Designing a nanobody against an Ohr peroxiredoxin

Target, a bacterial peroxiredoxin of the Ohr subfamily: MDRVYTAEATASGARTGEVSSSDGRLTASLSRPAEMGGDDGPGTNPEQLFAAGYAACFHSAMRFALRDLGLTPQALEGSSVTAEVHFLRAAPGDFGLGVDLWARLPQLDDEQARQLVEKTHTVCPYSRATAGNVEVGLHVVPASSAA

Starting nanobody: QVQLVESGGGLVQAGGSLRLSCAASGRTSSIRTMGWFRQAQGKEREFVATILWIIDAIYYTNSVKGRFTISRDDATNTVYLQMNSLKPEDTAIYYCAAARVLLPYEKLKAENFDYWGQGTQVTVSS

Here is the predicted structure of the unmutated complex.
Amino acid sequence: MDRVYTAEATASGARTGEVSSSDGRLTASLSRPAEMGGDDGPGTNPEQLFAAGYAACFHSAMRFALRDLGLTPQALEGSSVTAEVHFLRAAPGDFGLGVDLWARLPQLDDEQARQLVEKTHTVCPYSRATAGNVEVGLHVVPASSAA
Amino acid sequence: QVQLVESGGGLVQAGGSLRLSCAASGRTSSIRTMGWFRQAQGKEREFVATILWIIDAIYYTNSVKGRFTISRDDATNTVYLQMNSLKPEDTAIYYCAAARVLLPYEKLKAENFDYWGQGTQVTVSS
């Protein structure tokens, strides 16, 4: 594989400090959520940053999966991906992540949407990076049950 | 951390309507799935209707689809269940429930919900 693009970010102050990219495009304060014993401050956290990156990457990767299924870009009109990232603890000091991805695909029926999501999971860089290590649930918002 | 309070139960004739309300208070920003379960005498709690906050997904159990409508008011953190064309088999204690994660249809089971209301009785006479 060729190295096409490199992004850099620096964090300081652990979960109550800050993170910034070297080019300044991403800058955020960090806070520890109440569920993790923090003050639930206004900053973001590693779980939200991972969720945002995964959601964006997965949604972008759908364009490549369309071609393998013979679908056009119209299929993605009005679409979105929501990622939930779960902070998991098996024992003190033994931490992990879980992920659930939810795709809203208003232009597709339920079977097409499921096929697209499953195909996307095979090509998305985040999905490939987490394969065999992080449990990732794949979900489609049903077209007939959406309000 | 989250308190749920139901209202609107009562006695109604078959074919009638009732509207249940569930007001959430406390740390409500953590709620991701909210909705209704019911428990008929001698049976286990069963899923009735849910709404998933961020993704605008609504799920109904098959026996109420087309007759019940779940809705929400974000300003008051309140969820409603409009129950129309009521049948005697709808008689149950109705519970408001909430979860801190998005729950897909196959996981709409009582064990996966974090918060519960006290329940409100709905009785449908024939």
């Amino acid at each position: 594989m060729d190295r096409v693009y490199t992004a850099e970010a620096t964090a300081s102050g652990a979960r109550t400090g800050e993170v910034s990219s070297s080019d300044g495009r991403l800058t955020a304060s960090l806070s520890r959520p109440a569920e993790m014993g923090g003050d639930d401050g206004p900053g973001t956290n590693p779980e939200q940053l991972f969720a945002a990156g995964y959601a964006a990457c997965f949604h972008s990767a759908m364009r490549f999966a369309l071609r393998d299924l013979g679908l056009t870009p119209q299929a993605l009109e009005g679409s979105s991906v929501t990622a939930e990232v779960h902070f998991l603890r098996a024992a003190p000091g033994d931490f992990g992540l879980g992920v659930d991805l939810w795709a809203r695909l208003p232009q597709l029926d339920d079977e097409q949407a499921r096929q697209l999501v499953e195909k996307t999971h095979t090509v998305c860089p985040y999905s490939r990076a987490t394969a065999g290590n992080v449990e990732v649930g794949l979900h489609v918002v049903p077209a007939s049950s959406a309000a | 951390q989250v308190q749920l309070v139901e209202s609107g139960g009562g006695l109604v004739q078959a074919g009638g309507s009732l509207r249940l309300s569930c007001a959430a208070s406390g740390r409500t920003s953590s709620i991701r799935t909210m909705g209704w379960f019911r428990q008929a005498q001698g049976k286990e709690r069963e899923f009735v209707a849910t709404i998933l906050w961020i993704i605008d997904a609504i799920y109904y159990t098959n026996s109420v689809k087309g007759r019940f409508t779940i809705s929400r008011d974000d300003a008051t953190n309140t969820v409603y269940l409009q129950m129309n064309s009521l049948k005697p088999e709808d008689t149950a204690i109705y519970y408001c429930a909430a979860a801190r994660v998005l729950l897909p249809y196959e996981k709409l089971k009582a064990e996966n919900f974090d918060y519960w209301g006290q329940g409100t009785q709905v009785t449908v006479s024939s």

The site spans target strand residues T82, E84, H86, W102, R104, H139 and V140, loop stretches P33 to E35, D40, V141 and P142, and helical S145. Both chains are numbered sequentially, without an antibody numbering scheme. All structures and binding effects here come from a predictive model, not from laboratory tests.

Every change is to the binder. Each design is built on and compared with the baseline, the best design so far.

Would swapping the baseline for a design with P to E at position 104 improve binding?

Prediction: No, a large setback. Binder P104, in CDR3, rests against target W102 and H139, and with glutamate the model cannot place the binder confidently. A flexible, charged side chain probably suits these aromatic rings less than compact proline does.

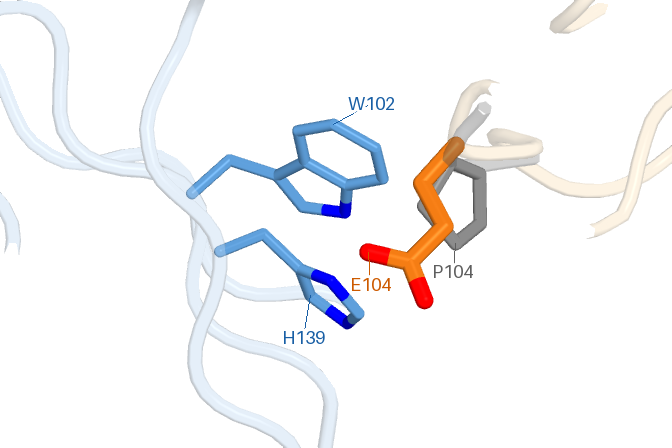
P to E at position 104 near target W102 and H139, with the old side chain gray, the new one orange and target residues blue. The close-ups each come from a single predicted structure, whose polar contacts are dashed; some don't hold up in repeat predictions, and the text doesn't count them.

Is the interaction likely to be reinforced by L to Q at position 52, L to P at 103, E to K at 106 and A to G at 110?

Prediction: No, likely badly undermined. Binder L52, in CDR2, packs against target W102, which L103 only grazes; E106 and A110 make no lasting contact. No reliable complex emerges. Losing nonpolar cover on the tryptophan may matter, but no single change can be blamed.

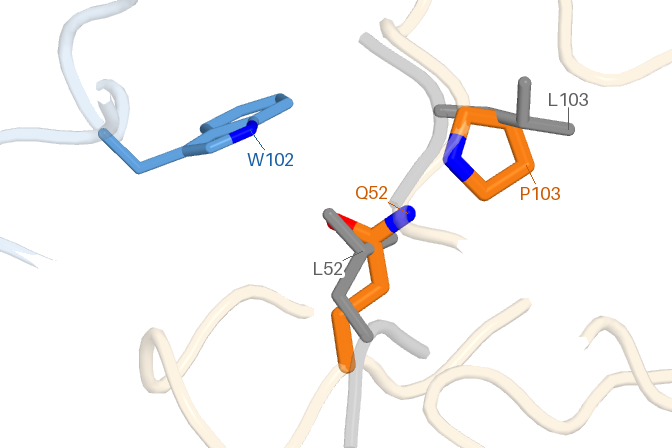
L to Q at position 52 and L to P at 103, near target W102.

Where does a design with S to F at position 29, L to Q at 52, V to G at 101 and P to E at 104 land relative to the baseline?

Prediction: Far below it. Binder S29 has no steady partner, and V101 only brushes target E84 and H86. Two binder residues lying against target W102 turn polar, and the placement becomes uncertain. The glutamate, damaging alone, could be explanation enough.

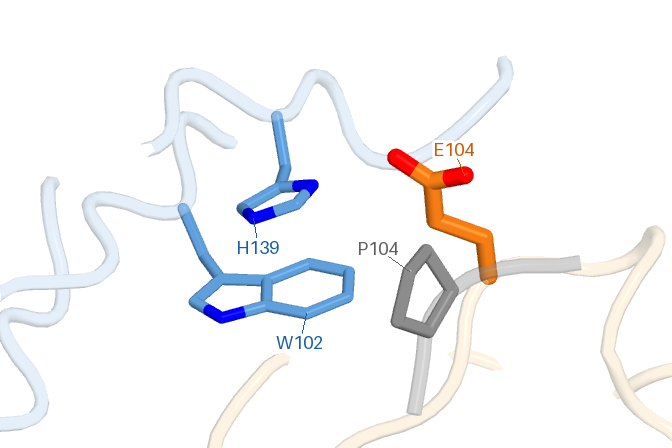
P to E at position 104, with target W102 and H139.

Would a design with A to P at position 57 bind weaker than the baseline, or stronger?

Prediction: Much weaker, most likely. Binder A57 only skims target V141, so its contacts do not explain why no dependable pose remains. Proline restricts the backbone and lacks an amide hydrogen, which may distort CDR2.

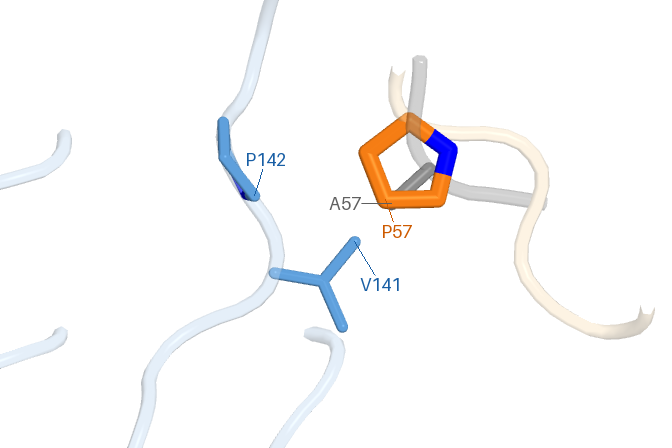
A to P at position 57, beside target V141 and P142.

How do I to H at position 55, D to V at 56, I to L at 58 and P to Y at 104 affect affinity?

Prediction: They probably lower it sharply. Binder I55 packs against target T82, W102 and V141, and its backbone hydrogen-bonds to target R104, which binder D56 grazes. Binder I58 meets target A147. The model finds no convincing arrangement afterward. Larger rings at 55 and 104 may crowd the tryptophan, though the changes cannot be separated.

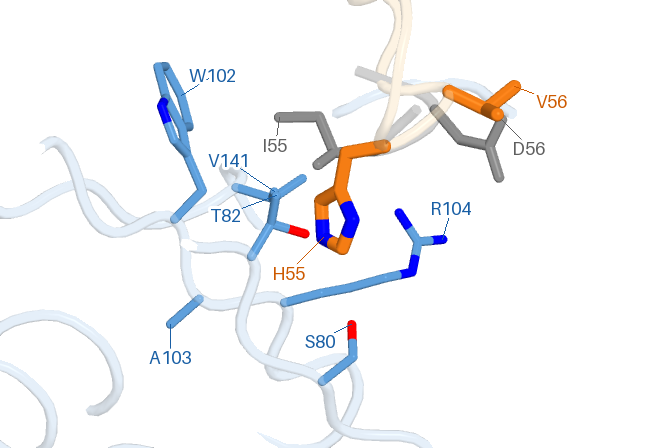
I to H at position 55 and D to V at 56, among target residues including T82, W102, R104 and V141.

Does L to Y at position 52 leave the nanobody binding better or worse?

Prediction: Far worse. The leucine lies against target W102, whereas tyrosine holds no steady contact, and the backbone hydrogen bond from binder I55 to target R104 disappears. The larger, stiffer side chain apparently fits poorly and unsettles its neighbors.

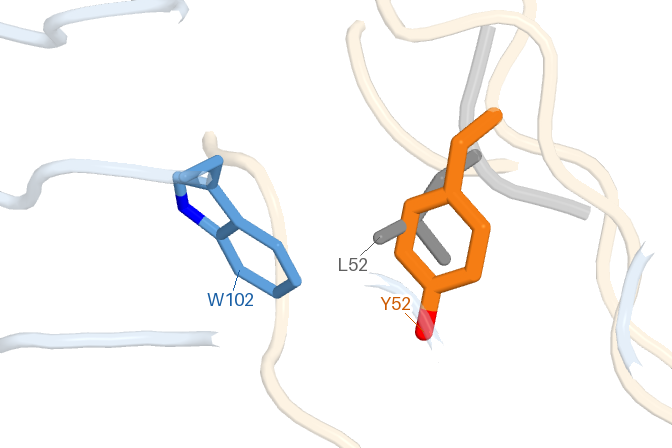
L to Y at position 52, beside target W102.

Would a design with R to D at position 27, D to T at 56, V to L at 101 and L to R at 103 improve on the baseline?

Prediction: No, a major setback. Binder R27, in CDR1, forms salt bridges with target E35 and D40; the other three residues make only glancing contacts. The new design has no trustworthy pose. Aspartate facing two acids is a plausible cause, but it is not tested alone.

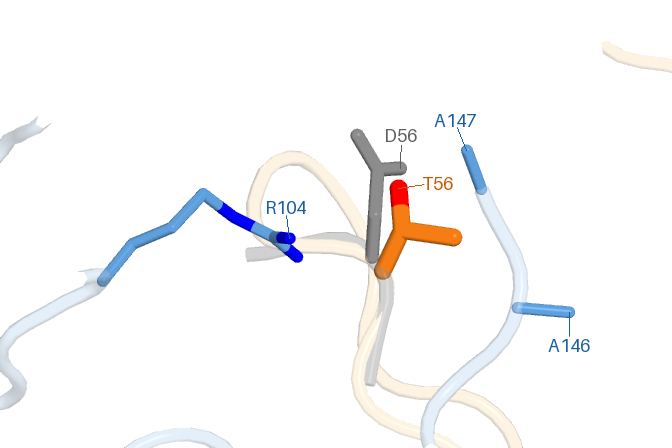
D to T at position 56, near target R104, A146 and A147.

Is R to Y at position 32 likely to reinforce the interaction?

Prediction: No, it likely undermines it severely. Binder R32 makes only faint contact with target E84, yet with tyrosine the model loses confidence in the complex. The arginine may offer longer-range attraction or support the loop; the contacts do not settle this.

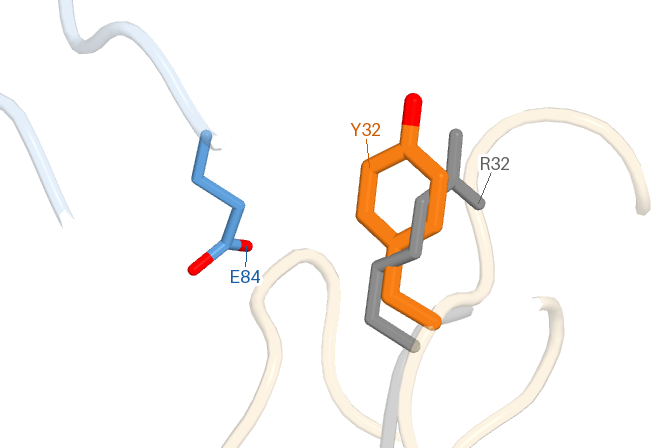
R to Y at position 32, near target E84.

Where does a design with S to R at position 30 land against the baseline?

Prediction: Above it. Serine hardly reaches target E35, while arginine packs against it and forms salt bridges with both E35 and D40. Binder R27 gives up its bridge to E35, but a second long, positive side chain seems to suit this acidic loop. This design becomes the baseline.

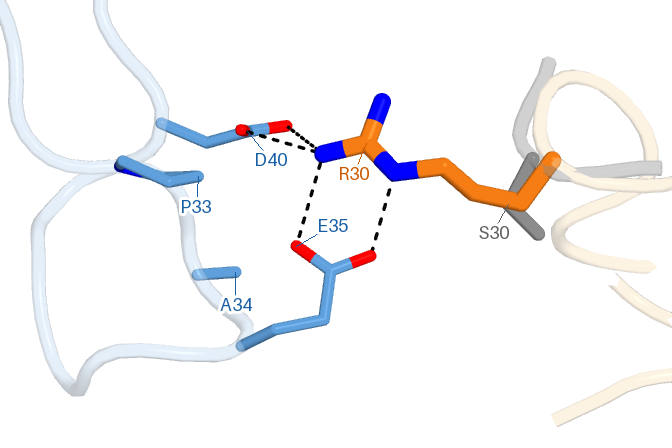
S to R at position 30, with target P33, A34, E35 and D40.

Would I to H at position 58 make binding weaker or stronger?

Prediction: Probably neither; roughly equal. In the current baseline, the backbone of binder I58 hydrogen-bonds to target S145. Histidine loses that bond and just brushes target P142, while binder A57 gains packing there. Loss and gain may cancel, and I58 stays.

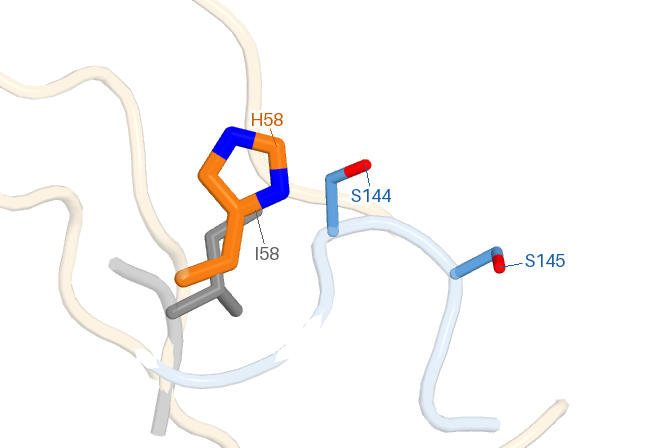
I to H at position 58, near target S144 and S145.

What do R to S at position 30, I to L at 55, D to E at 56 and A to V at 57 do to affinity?

Prediction: They probably lower it. Binder S30 forfeits both salt bridges, although R27 regains target E35. Binder L55 keeps target W102 and the bond to R104 but loses T82 and V141. Binder E56 has no stable contact, and I58 loses its hydrogen bond. New packing by binder V57 on target V141, P142 and S145 apparently cannot compensate.

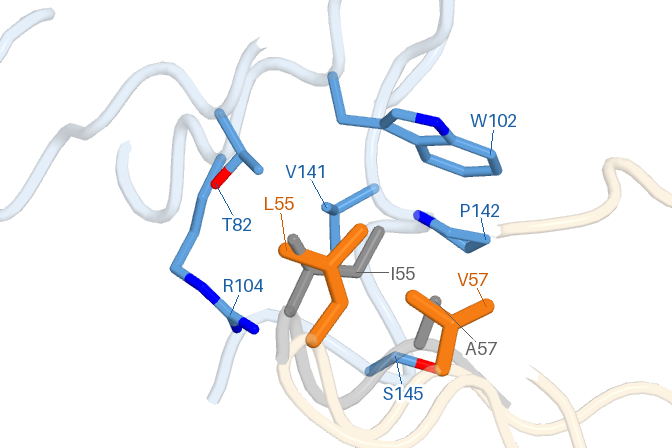
I to L at position 55 and A to V at 57, with target T82, W102, R104, V141, P142 and S145.

Is binding better or worse with I to T at position 54?

Prediction: Better. Binder I54 merely grazes target T82, and threonine makes no steady contact, but binder V101 now packs against target H86. The benefit seems indirect, perhaps because a smaller, polar residue lets the loops settle differently. T54 joins R30 in the baseline.

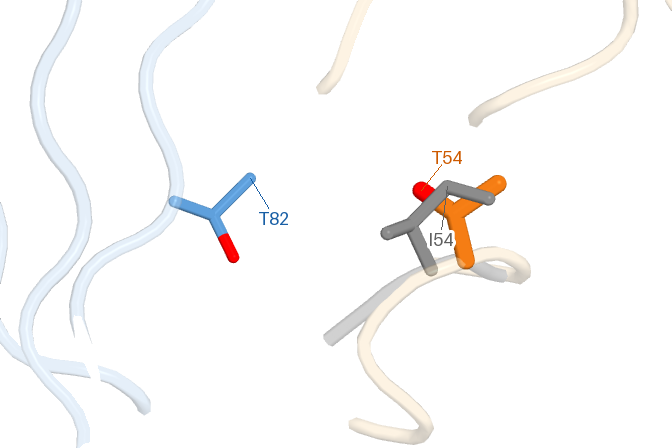
I to T at position 54, near target T82.

Would replacing the baseline with a design carrying L to R at position 52, I to S at 58, Y to L at 59 and L to M at 103 be an improvement?

Prediction: No, a large step back. Binder L52 and Y59 pack against target W102 and P142 respectively, while I58 and L103 make light contacts. The model cannot settle on a pose. Arginine at 52 is a suspect, given the tyrosine result, but the blame may be shared.

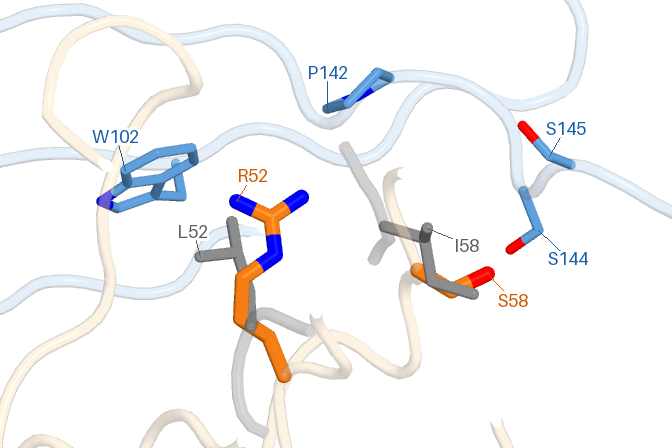
I to S at position 58 and L to R at 52, with target W102, P142, S144 and S145.

Are R to T at position 30, L to V at 102, L to A at 103 and P to Y at 104 likely to strengthen the interaction?

Prediction: No, they likely weaken it greatly. Binder L102 packs against target E84 and W102 and hydrogen-bonds to E84 through its backbone. Shortening it, replacing the proline and removing the R30 salt bridges disturbs several anchors at once, and no credible placement survives.

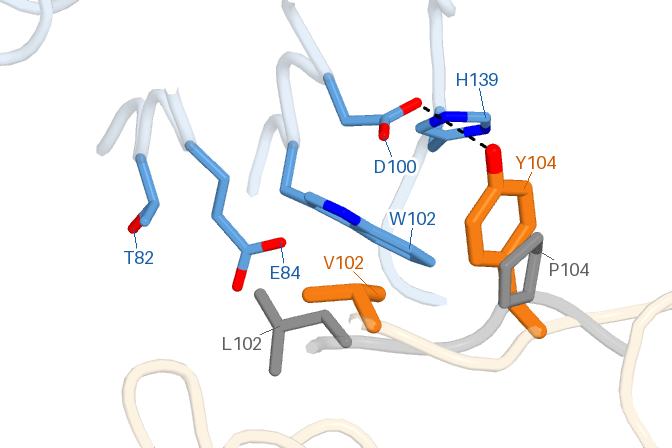
P to Y at position 104 and L to V at 102, near target T82, E84, D100, W102 and H139.

Where does P to G at position 104 place the design relative to the baseline?

Prediction: Below it. Glycine keeps only a slight touch on target W102 and loses H139. The drop is milder than with glutamate earlier, suggesting that proline supplies useful packing and perhaps stiffness, and that an empty space costs less than an ill-suited side chain.

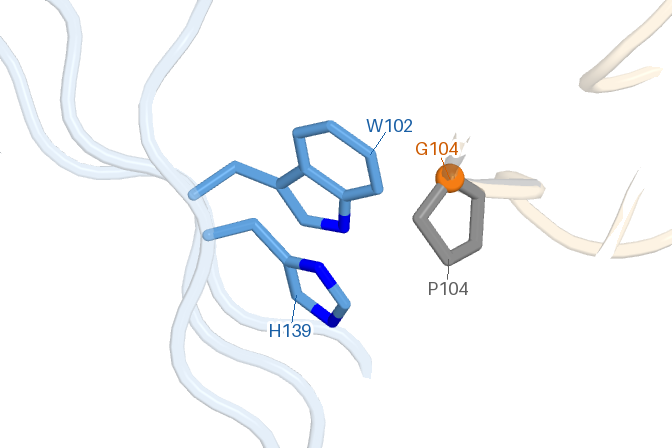
P to G at position 104, beside target W102 and H139.

Would a design with W to L at position 53, I to V at 55, D to G at 56 and L to M at 102 bind weaker or stronger?

Prediction: Stronger, most likely. Binder V55 keeps target T82, W102 and the bond to R104, and adds V141, which I55 no longer packs against in this baseline. Flexible binder M102 retains the leucine's contacts and also reaches target T82. Binder G56 grazes target S145 instead of R104, and position 53 still has no steady partner. Fuller packing may explain the gain, though no change is isolated. All four enter the baseline.

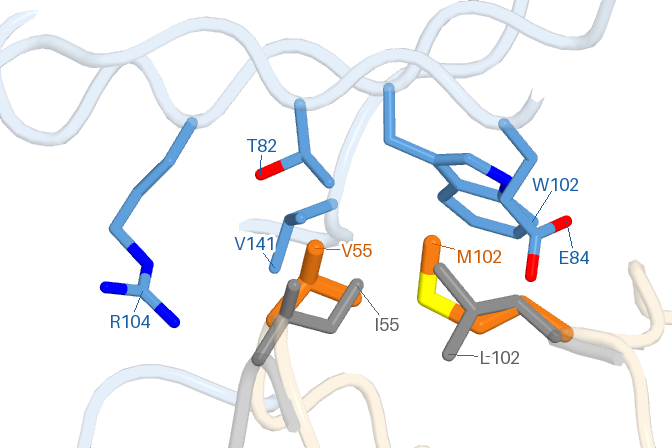
I to V at position 55 and L to M at 102, with target T82, E84, W102, R104 and V141.

How does Y to I at position 59 change affinity?

Prediction: Probably lowers it. The binder's tyrosine packs against target P142, a common pairing of aromatic ring and proline. Isoleucine makes no lasting contact, and binder V55 also loses target T82 and W102, so the ring may help position CDR2. Y59 stays.

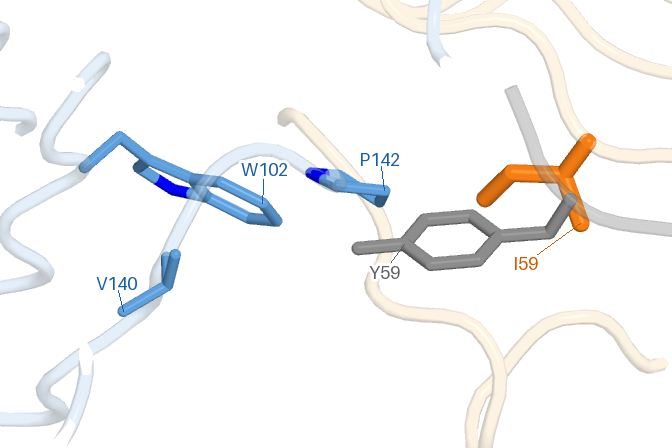
Y to I at position 59, near target W102, V140 and P142.

The best design carries R30, L53, T54, V55, G56 and M102. It is predicted to bind far better than the starting nanobody, with a confidently modelled interface.

Final sequence: QVQLVESGGGLVQAGGSLRLSCAASGRTSRIRTMGWFRQAQGKEREFVATILLTVGAIYYTNSVKGRFTISRDDATNTVYLQMNSLKPEDTAIYYCAAARVMLPYEKLKAENFDYWGQGTQVTVSS

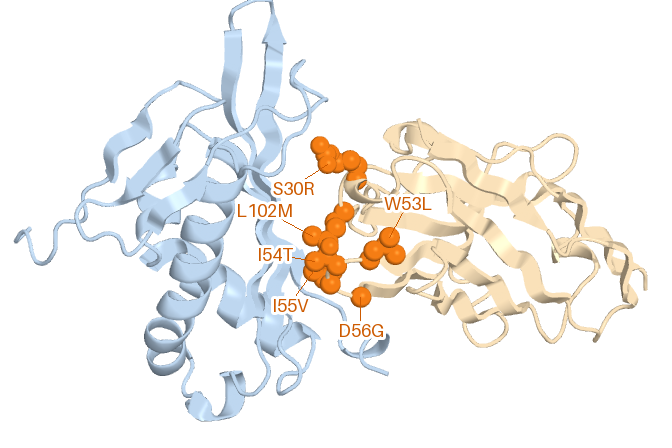
The final complex, with the target pale blue, the binder pale orange and side chains that differ from the start as orange spheres.

The predictions favor close, nonpolar packing around target W102: leucine at binder position 52, proline at 104 and, as part of a combined change, valine at 55 and methionine at 102. Backbone hydrogen bonds link binder V55, I58 and M102 to target R104, S145 and E84 respectively. At the edges, the model favors arginines at binder positions 27 and 30 facing target E35 and D40, and an aromatic ring at 59 against target P142. Threonine at binder position 54 seems to help indirectly, as binder V101 meets target H86.

The predictions argue against bulky or charged replacements at binder positions 52 and 104, glycine at 104, proline at 57 and isoleucine at 59. Lightly contacting residues also call for care, as the large predicted loss from tyrosine in place of binder R32 shows.